The site on tellurite resistance protein TerB from Enhygromyxa salina posed a problem of mixed chemistry: a binder had to cover aliphatic and aromatic side chains on several helices while accommodating the arginines and acidic loops beside them. Every structure and binding outcome here came from computation, and none was measured.

Target sequence: MAERDRILASLRVWVATAWADGTIADPERAALRRLIGYAQISEAEKAEAQTWLDSPINLEVGDLHELSLVRRQFIYRVAAALTRVDDNVDSAERALLDKLRAALDVDPGEAAEPDPE

Starting 65-residue minibinder: MSEVIKELERKIKKLEGRSESAKAAGAAILILRVFRREGGSLSPEDREVLEKLARKYLNRLFSYL

Predicted structure:
Amino acid sequence: MAERDRILASLRVWVATAWADGTIADPERAALRRLIGYAQISEAEKAEAQTWLDSPINLEVGDLHELSLVRRQFIYRVAAALTRVDDNVDSAERALLDKLRAALDVDPGEAAEPDPE
Amino acid sequence: MSEVIKELERKIKKLEGRSESAKAAGAAILILRVFRREGGSLSPEDREVLEKLARKYLNRLFSYL
């Protein structure tokens, strides 16, 4: 995969995990808009990614499953860290993270880098 | 500079013992959490500092993909 394709697909995964319970609160949506804005992708790709914040999207990993283990683990770690709020992960978020872990074929133990805090 | 920015920089500094990819991910997450909690309440000066940190660490985050 080209670098921009990996970035866009990873953003899609991270936005999908934010939709795990069917909602994204306004402050969370604004933070994700900032994350997308800093991505080194085309303006057309940024515009597409921004639309993902307007309504729920399905979790789909596409060609990310073909990446190296190190990259797949990194994508999963960021997704998991984005869902944690005050050390709390609800059941919908856990279920989606389990689905993501399986789709990326990563070990949850290897992804357990300490949360920054 | 406000206590929010001081605390953010302190937490980022605590990551220095971790791998480069873990530092990048950790710093990015901390910055995004500040955007979530404080984005509308920061002074222009604090917001400028936050944006500089975001440019640095979010670009590094994407470099590990």
């Amino acid at each position: 995969m080209a670098e921009r394709d990996r970035i866009l697909a990873s953003l899609r995964v991270w936005v999908a995990t934010a939709w795990a319970d069917g909602t994204i609160a306004d402050p969370e949506r604004a933070a994700l808009r900032r994350l997308i804005g800093y991505a080194q992708i085309s303006e057309a790709e940024k515009a597409e990614a921004q639309t993902w914040l307007d309504s729920p999207i399905n979790l789909e990993v596409g060609d990310l499953h073909e990446l190296s283990l190190v990259r797949r683990q990194f994508i999963y770690r960021v997704a998991a860290a984005l869902t944690r709020v005050d050390d709390n992960v609800d059941s919908a978020e856990r279920a989606l993270l389990d689905k993501l872990r399986a789709a990326l074929d990563v070990d949850p133990g290897e992804a357990a880098e300490p949360d920054p805090e | 500079m406000s206590e929010v920015i001081k605390e953010l920089e302190r937490k980022i500094k605590k990551l220095e013992g971790r791998s480069e990819s873990a530092k990048a991910a950790g710093a990015a997450i901390l910055i995004l959490r500040v955007f979530r909690r404080e984005g509308g309440s920061l002074s222009p000066e604090d917001r400028e500092v936050l944006e500089k940190l975001a440019r640095k660490y979010l670009n590094r985050l994407f470099s590990y993909l």

Each trial made substitutions in the template, meaning the best binder design up to that point.

## Trial 1: L32W

With L32W, the binder's predicted standing fell far below the template's. On binder helix 2, L32 had rested against target L35, whereas tryptophan met target E28, A31, L32 and L82. Binder S21 and I29 lost their contacts with target F74 and L82, respectively, suggesting that the large ring displaced the helix.

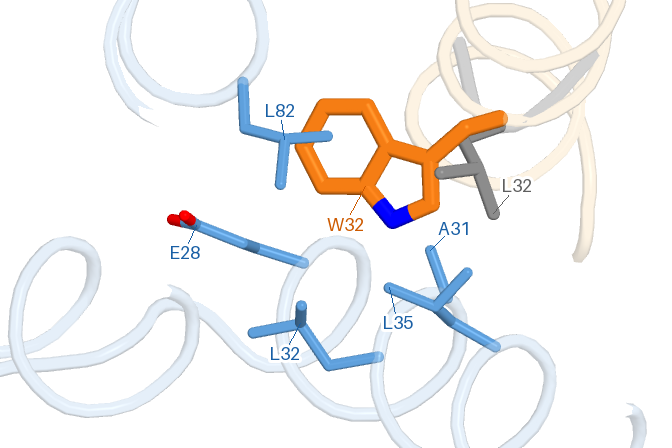
L32W, with the old side chain in gray, the new one in orange, and target E28, A31, L32, L35 and L82 in blue. In every panel, a dashed line is a polar contact in that particular model; the text goes by what most predictions agree on, which may be fewer bonds.

## Trial 2: R33P and A54L

The R33P/A54L variant was predicted to lose much of its affinity. Binder R33 had hydrogen-bonded to the backbone of target A81 and P116, while A54, on helix 3, lay against target Y38. The variant could not be placed reliably. Proline cannot donate those bonds and disrupts helices, a plausible cause, although A54L may have contributed.

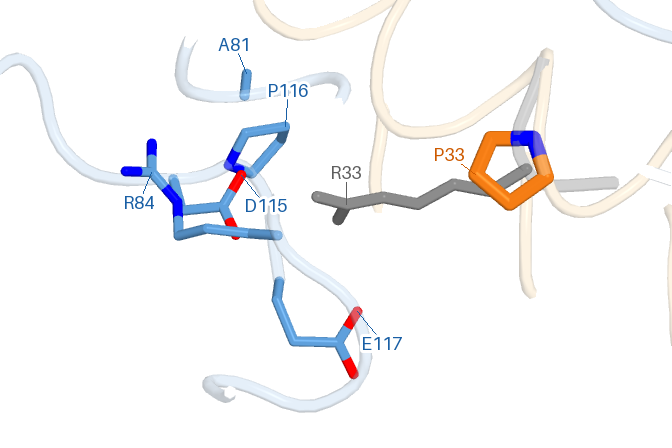
R33P overlaid on the earlier design's pose, near target A81, R84 and P116.

## Trial 3: R36N and R55K

For modelled binding, R36N with R55K was beneficial, and both substitutions entered the template. On helix 2, R36 had leaned on target E28 and A31; the shorter asparagine instead hydrogen-bonded to the backbone of target P27. On helix 3, K55 only grazed target Y38, where arginine had packed. Binder R33 gained a hydrogen bond to the backbone of target V85, though some contacts with target P114 and P116 disappeared. The new bonds may explain the gain, but neither substitution was tested alone.

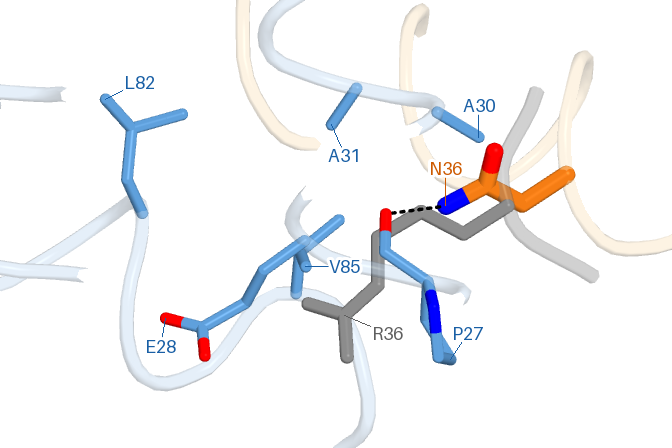
R36N beside target P27, E28, A31 and V85.

## Trial 4: I29H and N36H

Assessed with I29H and N36H, the binder was predicted to fall far short of the template. On helix 2, I29 had touched target A81, L82 and P114. Histidine kept A81, bonding to its backbone, but exchanged the others for R84. H36 lost the hydrogen bond to target P27 and lay against P27, V85 and D86. Losing either nonpolar packing or that bond could have been costly.

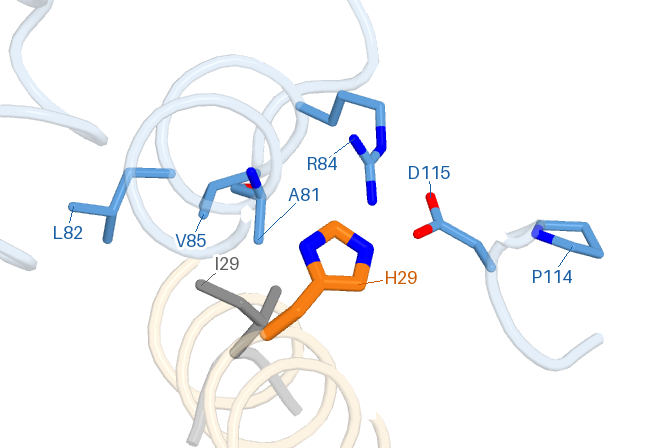
I29H among target A81, L82, R84 and P114.

## Trial 5: F62H

The binder carrying F62H greatly underperformed the template in computed binding. From helix 3, F62 had nestled among target I7, L11, L35, Y38 and A39. Histidine lost I7 and Y38 while hydrogen-bonding to the L35 backbone. That bond probably could not repay the cost of burying a smaller, polar ring in a hydrophobic pocket.

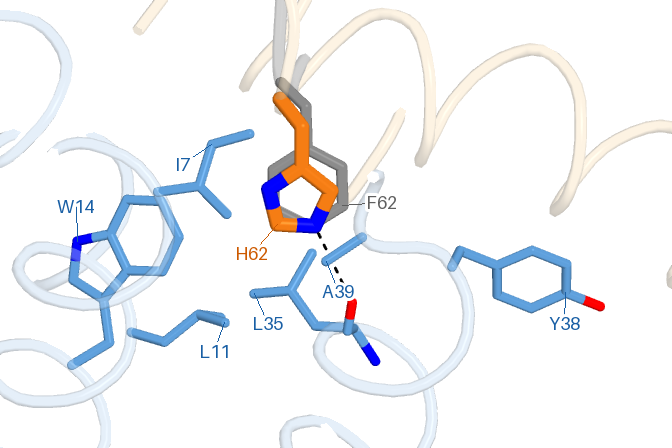
F62H with target I7, L11, L35, Y38 and A39.

## Trial 6: S21A and N36H

The substitution set S21A/N36H stood far below the template in the predictions. On helix 2, alanine preserved the contact of S21 with target F74 but lost its hydrogen bond to target R77. H36 touched target P27 without bonding to it. Each substitution thus removed a hydrogen bond, and either might have mattered.

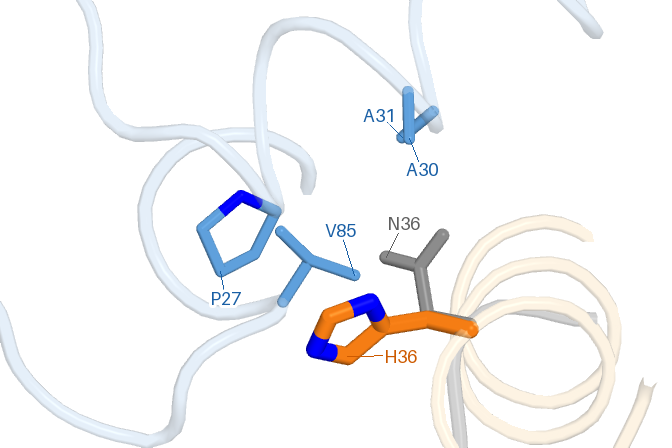
N36H near target P27, A30, A31 and V85.

## Trial 7: S21I and K55V

The S21I/K55V variant was expected to lose affinity sharply. Isoleucine removed the hydroxyl that had bonded to target R77, and valine replaced a lysine that only brushed target Y38. No dependable bound arrangement emerged, so contacts could not explain the loss.

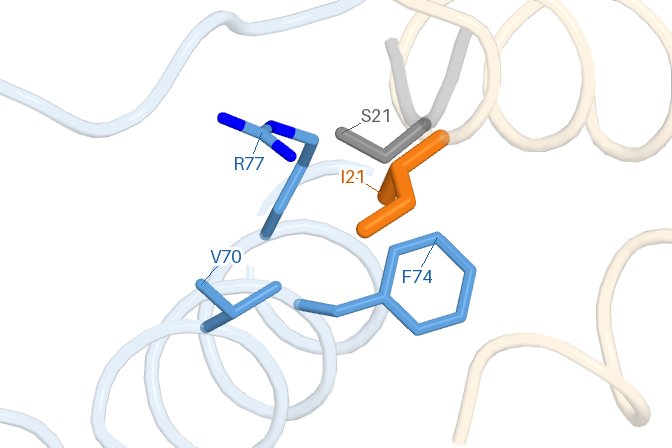
S21I superimposed on the earlier design's pose, with target V70, F74 and R77.

## Trial 8: S21K and N36M

As far as predicted binding went, S21K with N36M was strongly detrimental. K21 still touched target F74 but lost the bond to target R77, whose positive charge may have repelled it. M36 traded the hydrogen bond to target P27 for packing against target E28, A31 and V85. Binder R33 also lost a salt bridge to target D87.

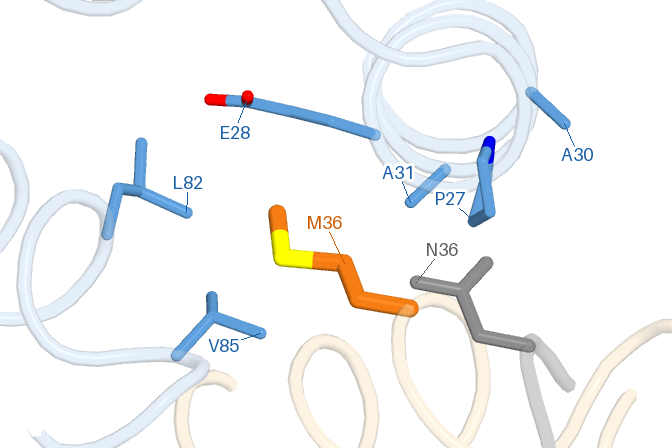
N36M alongside target P27, E28, A31 and V85.

## Trial 9: A25L

With A25L, the binder outperformed the template in modelled binding, and the substitution was carried forward. On helix 2, alanine had reached only target R77, whereas leucine also reached V78 and A81. It probably filled spare hydrophobic space, outweighing the lost contacts of binder N59 with target Q40 and binder L61 with target W14.

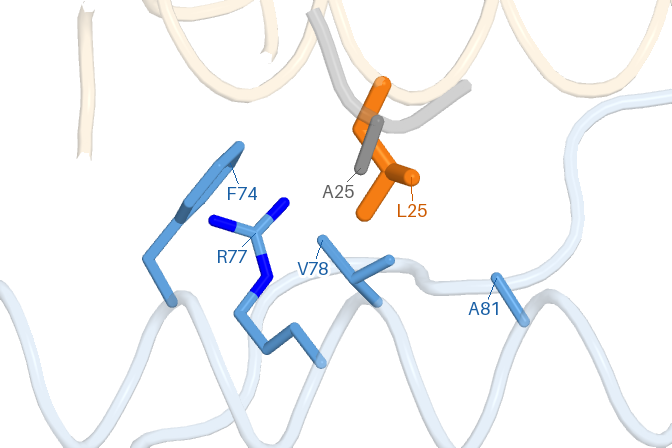
A25L with target F74, R77, V78 and A81.

## Trial 10: L58E and S63L

Carrying L58E and S63L on helix 3, the binder trailed the template badly in predicted binding. L58 had covered target L35 and Y38, while S63 had no consistent partner. Modelling gave no trustworthy placement. Putting a charge against nonpolar surface was a likely liability, but the effect of S63L could not be separated.

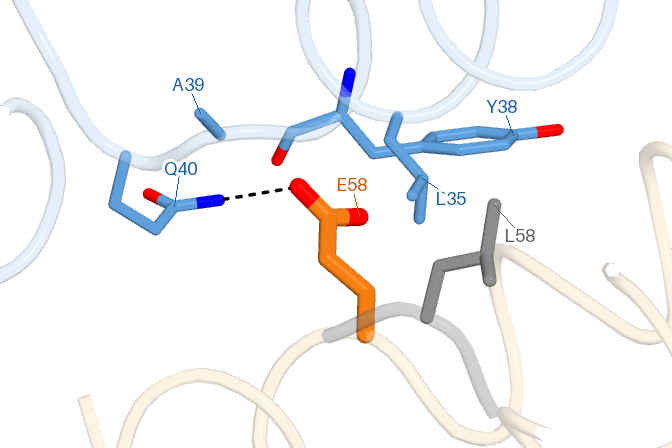
L58E near target L35, Y38, A39 and Q40.

## Trial 11: L65V

In predicted standing, L65V roughly matched the template, which kept its leucine. This last binder residue hydrogen-bonded through its backbone to target R6 and R71 in both designs. Valine retained target W14, F74 and I75, gave up I7 and S10, and added packing against R6. The preserved contacts apparently sufficed.

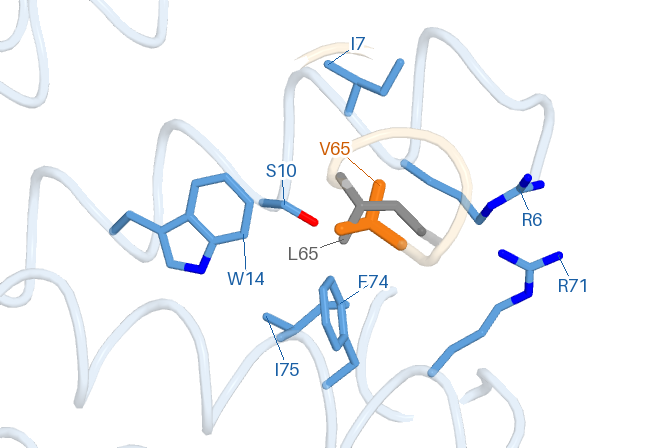
L65V among target R6, W14, R71, F74 and I75.

## Trial 12: A54S and L65V

The A54S/L65V variant was predicted to keep about the template's affinity and was not adopted. Serine lay against target Y38 as alanine had, and this time V65 retained all of leucine's partners. Since L65V alone had been neutral, a small polar side chain seemed tolerable at binder position 54.

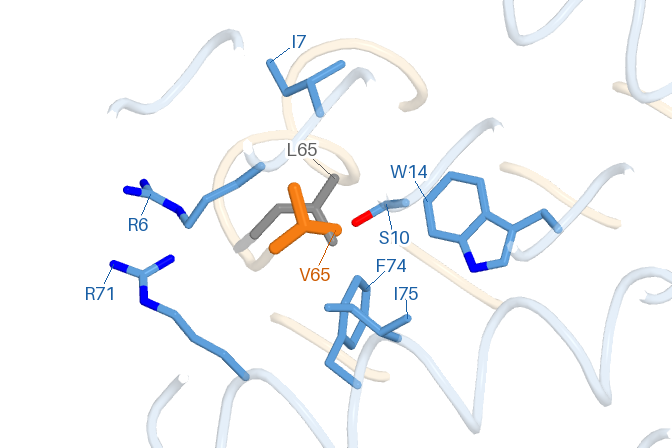
L65V with target R6, I7, S10, W14 and R71.

## Trial 13: A22D and L58E

For computed binding, A22D with L58E was detrimental. On helix 2, D22 turned a marginal contact with target R77 into a salt bridge. E58 formed another with target R34 while remaining against L35 and Y38. The ion pairs may not have offset the cost of stripping water from a carboxylate there. Binder I29 also lost target L82, and R33 its bond to target V85.

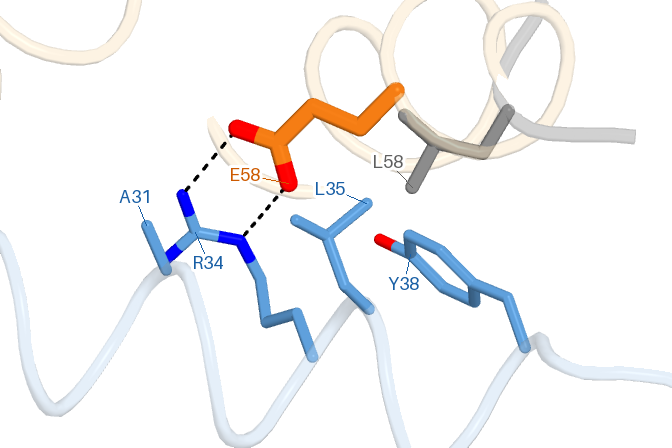
L58E beside target A31, R34, L35 and Y38.

## Trial 14: F35I and L65F

Assessed with F35I and L65F, the binder was predicted to perform far worse than the template. On helix 2, I35 kept the contact with target R34. F65 kept its backbone bonds but left target I7 and S10 and reached V78, while binder L58 lost target L35. The terminal ring may have fitted poorly, though losing the ring at 35 could also have hurt.

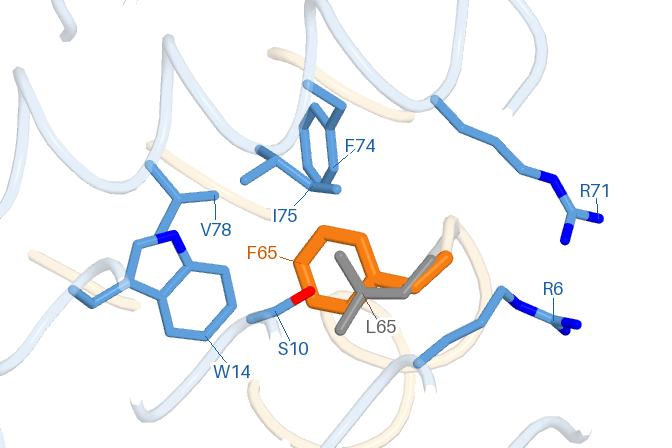
L65F with target S10, W14, F74, I75 and V78.

## Trial 15: N59L and Y64T

The binder bearing N59L and Y64T fell far behind the template in expected binding. On helix 3, N59 had lightly touched target Y38 and Q40, and Y64 had rested on target F74. Threonine would offer less packing surface, but without a credible model of the complex the cause remained uncertain.

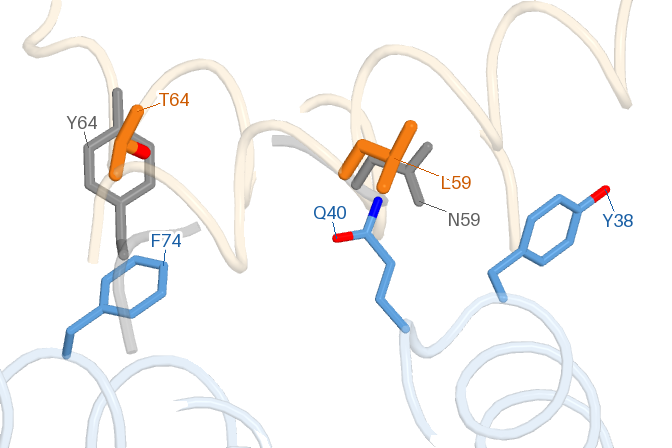
N59L and Y64T near target Y38, Q40 and F74.

## Trial 16: L32Y and N36L

The substitution set L32Y/N36L ranked below the template in predicted binding. Tyrosine kept target A31 but exchanged R34 for L32 and L82. L36 packed against target P27, E28, A31 and V85 without asparagine's hydrogen bond. Binder L25 lost target A81, and R33 its bond to target V85, hinting that added bulk shifted helix 2.

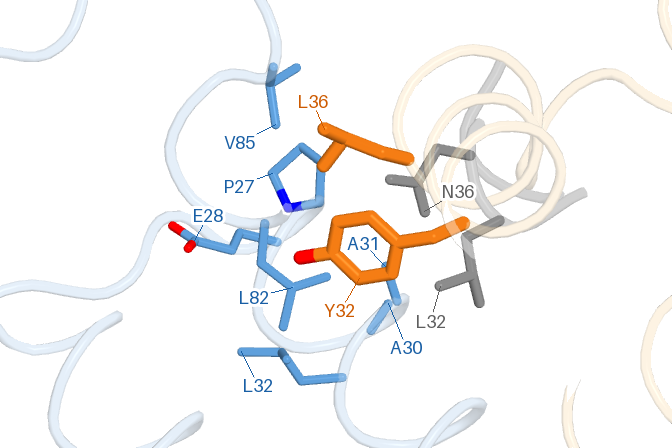
L32Y and N36L with target P27, E28, A31, L32, L82 and V85.

## The final design and what the predictions favored

The best design carried R36N, R55K and A25L. It was predicted to bind better than the starting design, with a confidently modelled interface.

Final sequence: MSEVIKELERKIKKLEGRSESAKALGAAILILRVFNREGGSLSPEDREVLEKLAKKYLNRLFSYL

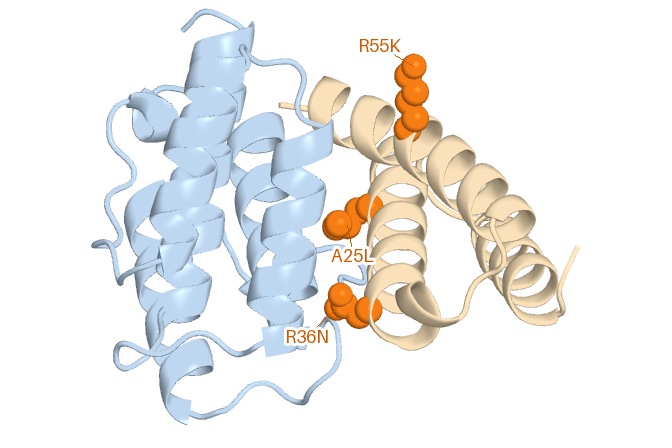
The whole final complex, with the target in pale blue, the binder in pale orange, and A25L, R36N and R55K as orange spheres.

The predictions favored a hydrophobic face spanning two binder helices. On helix 2, L25 and I29 covered target V78, A81 and L82. On helix 3, L58 covered target L35 and Y38, F62 filled the neighboring pocket, and L61 and Y64 met target F74. Terminal position 65 accepted leucine or valine, its backbone bonding to target R6 and R71. Single substitutions gave the clearest support to leucine at binder positions 25 and 32 and phenylalanine at 62.

Around that face, the favored designs kept serine at 21, a small residue at 54, and R33 and N36 as hydrogen-bond donors to the target backbone, although this evidence came from paired substitutions. The predictions argued against bulky aromatics at binder position 32, a polar ring at 62 and, less certainly, a negative charge at 58 or proline within helix 2. They generally favored well-fitted nonpolar packing over a new hydrogen bond or salt bridge made at its expense.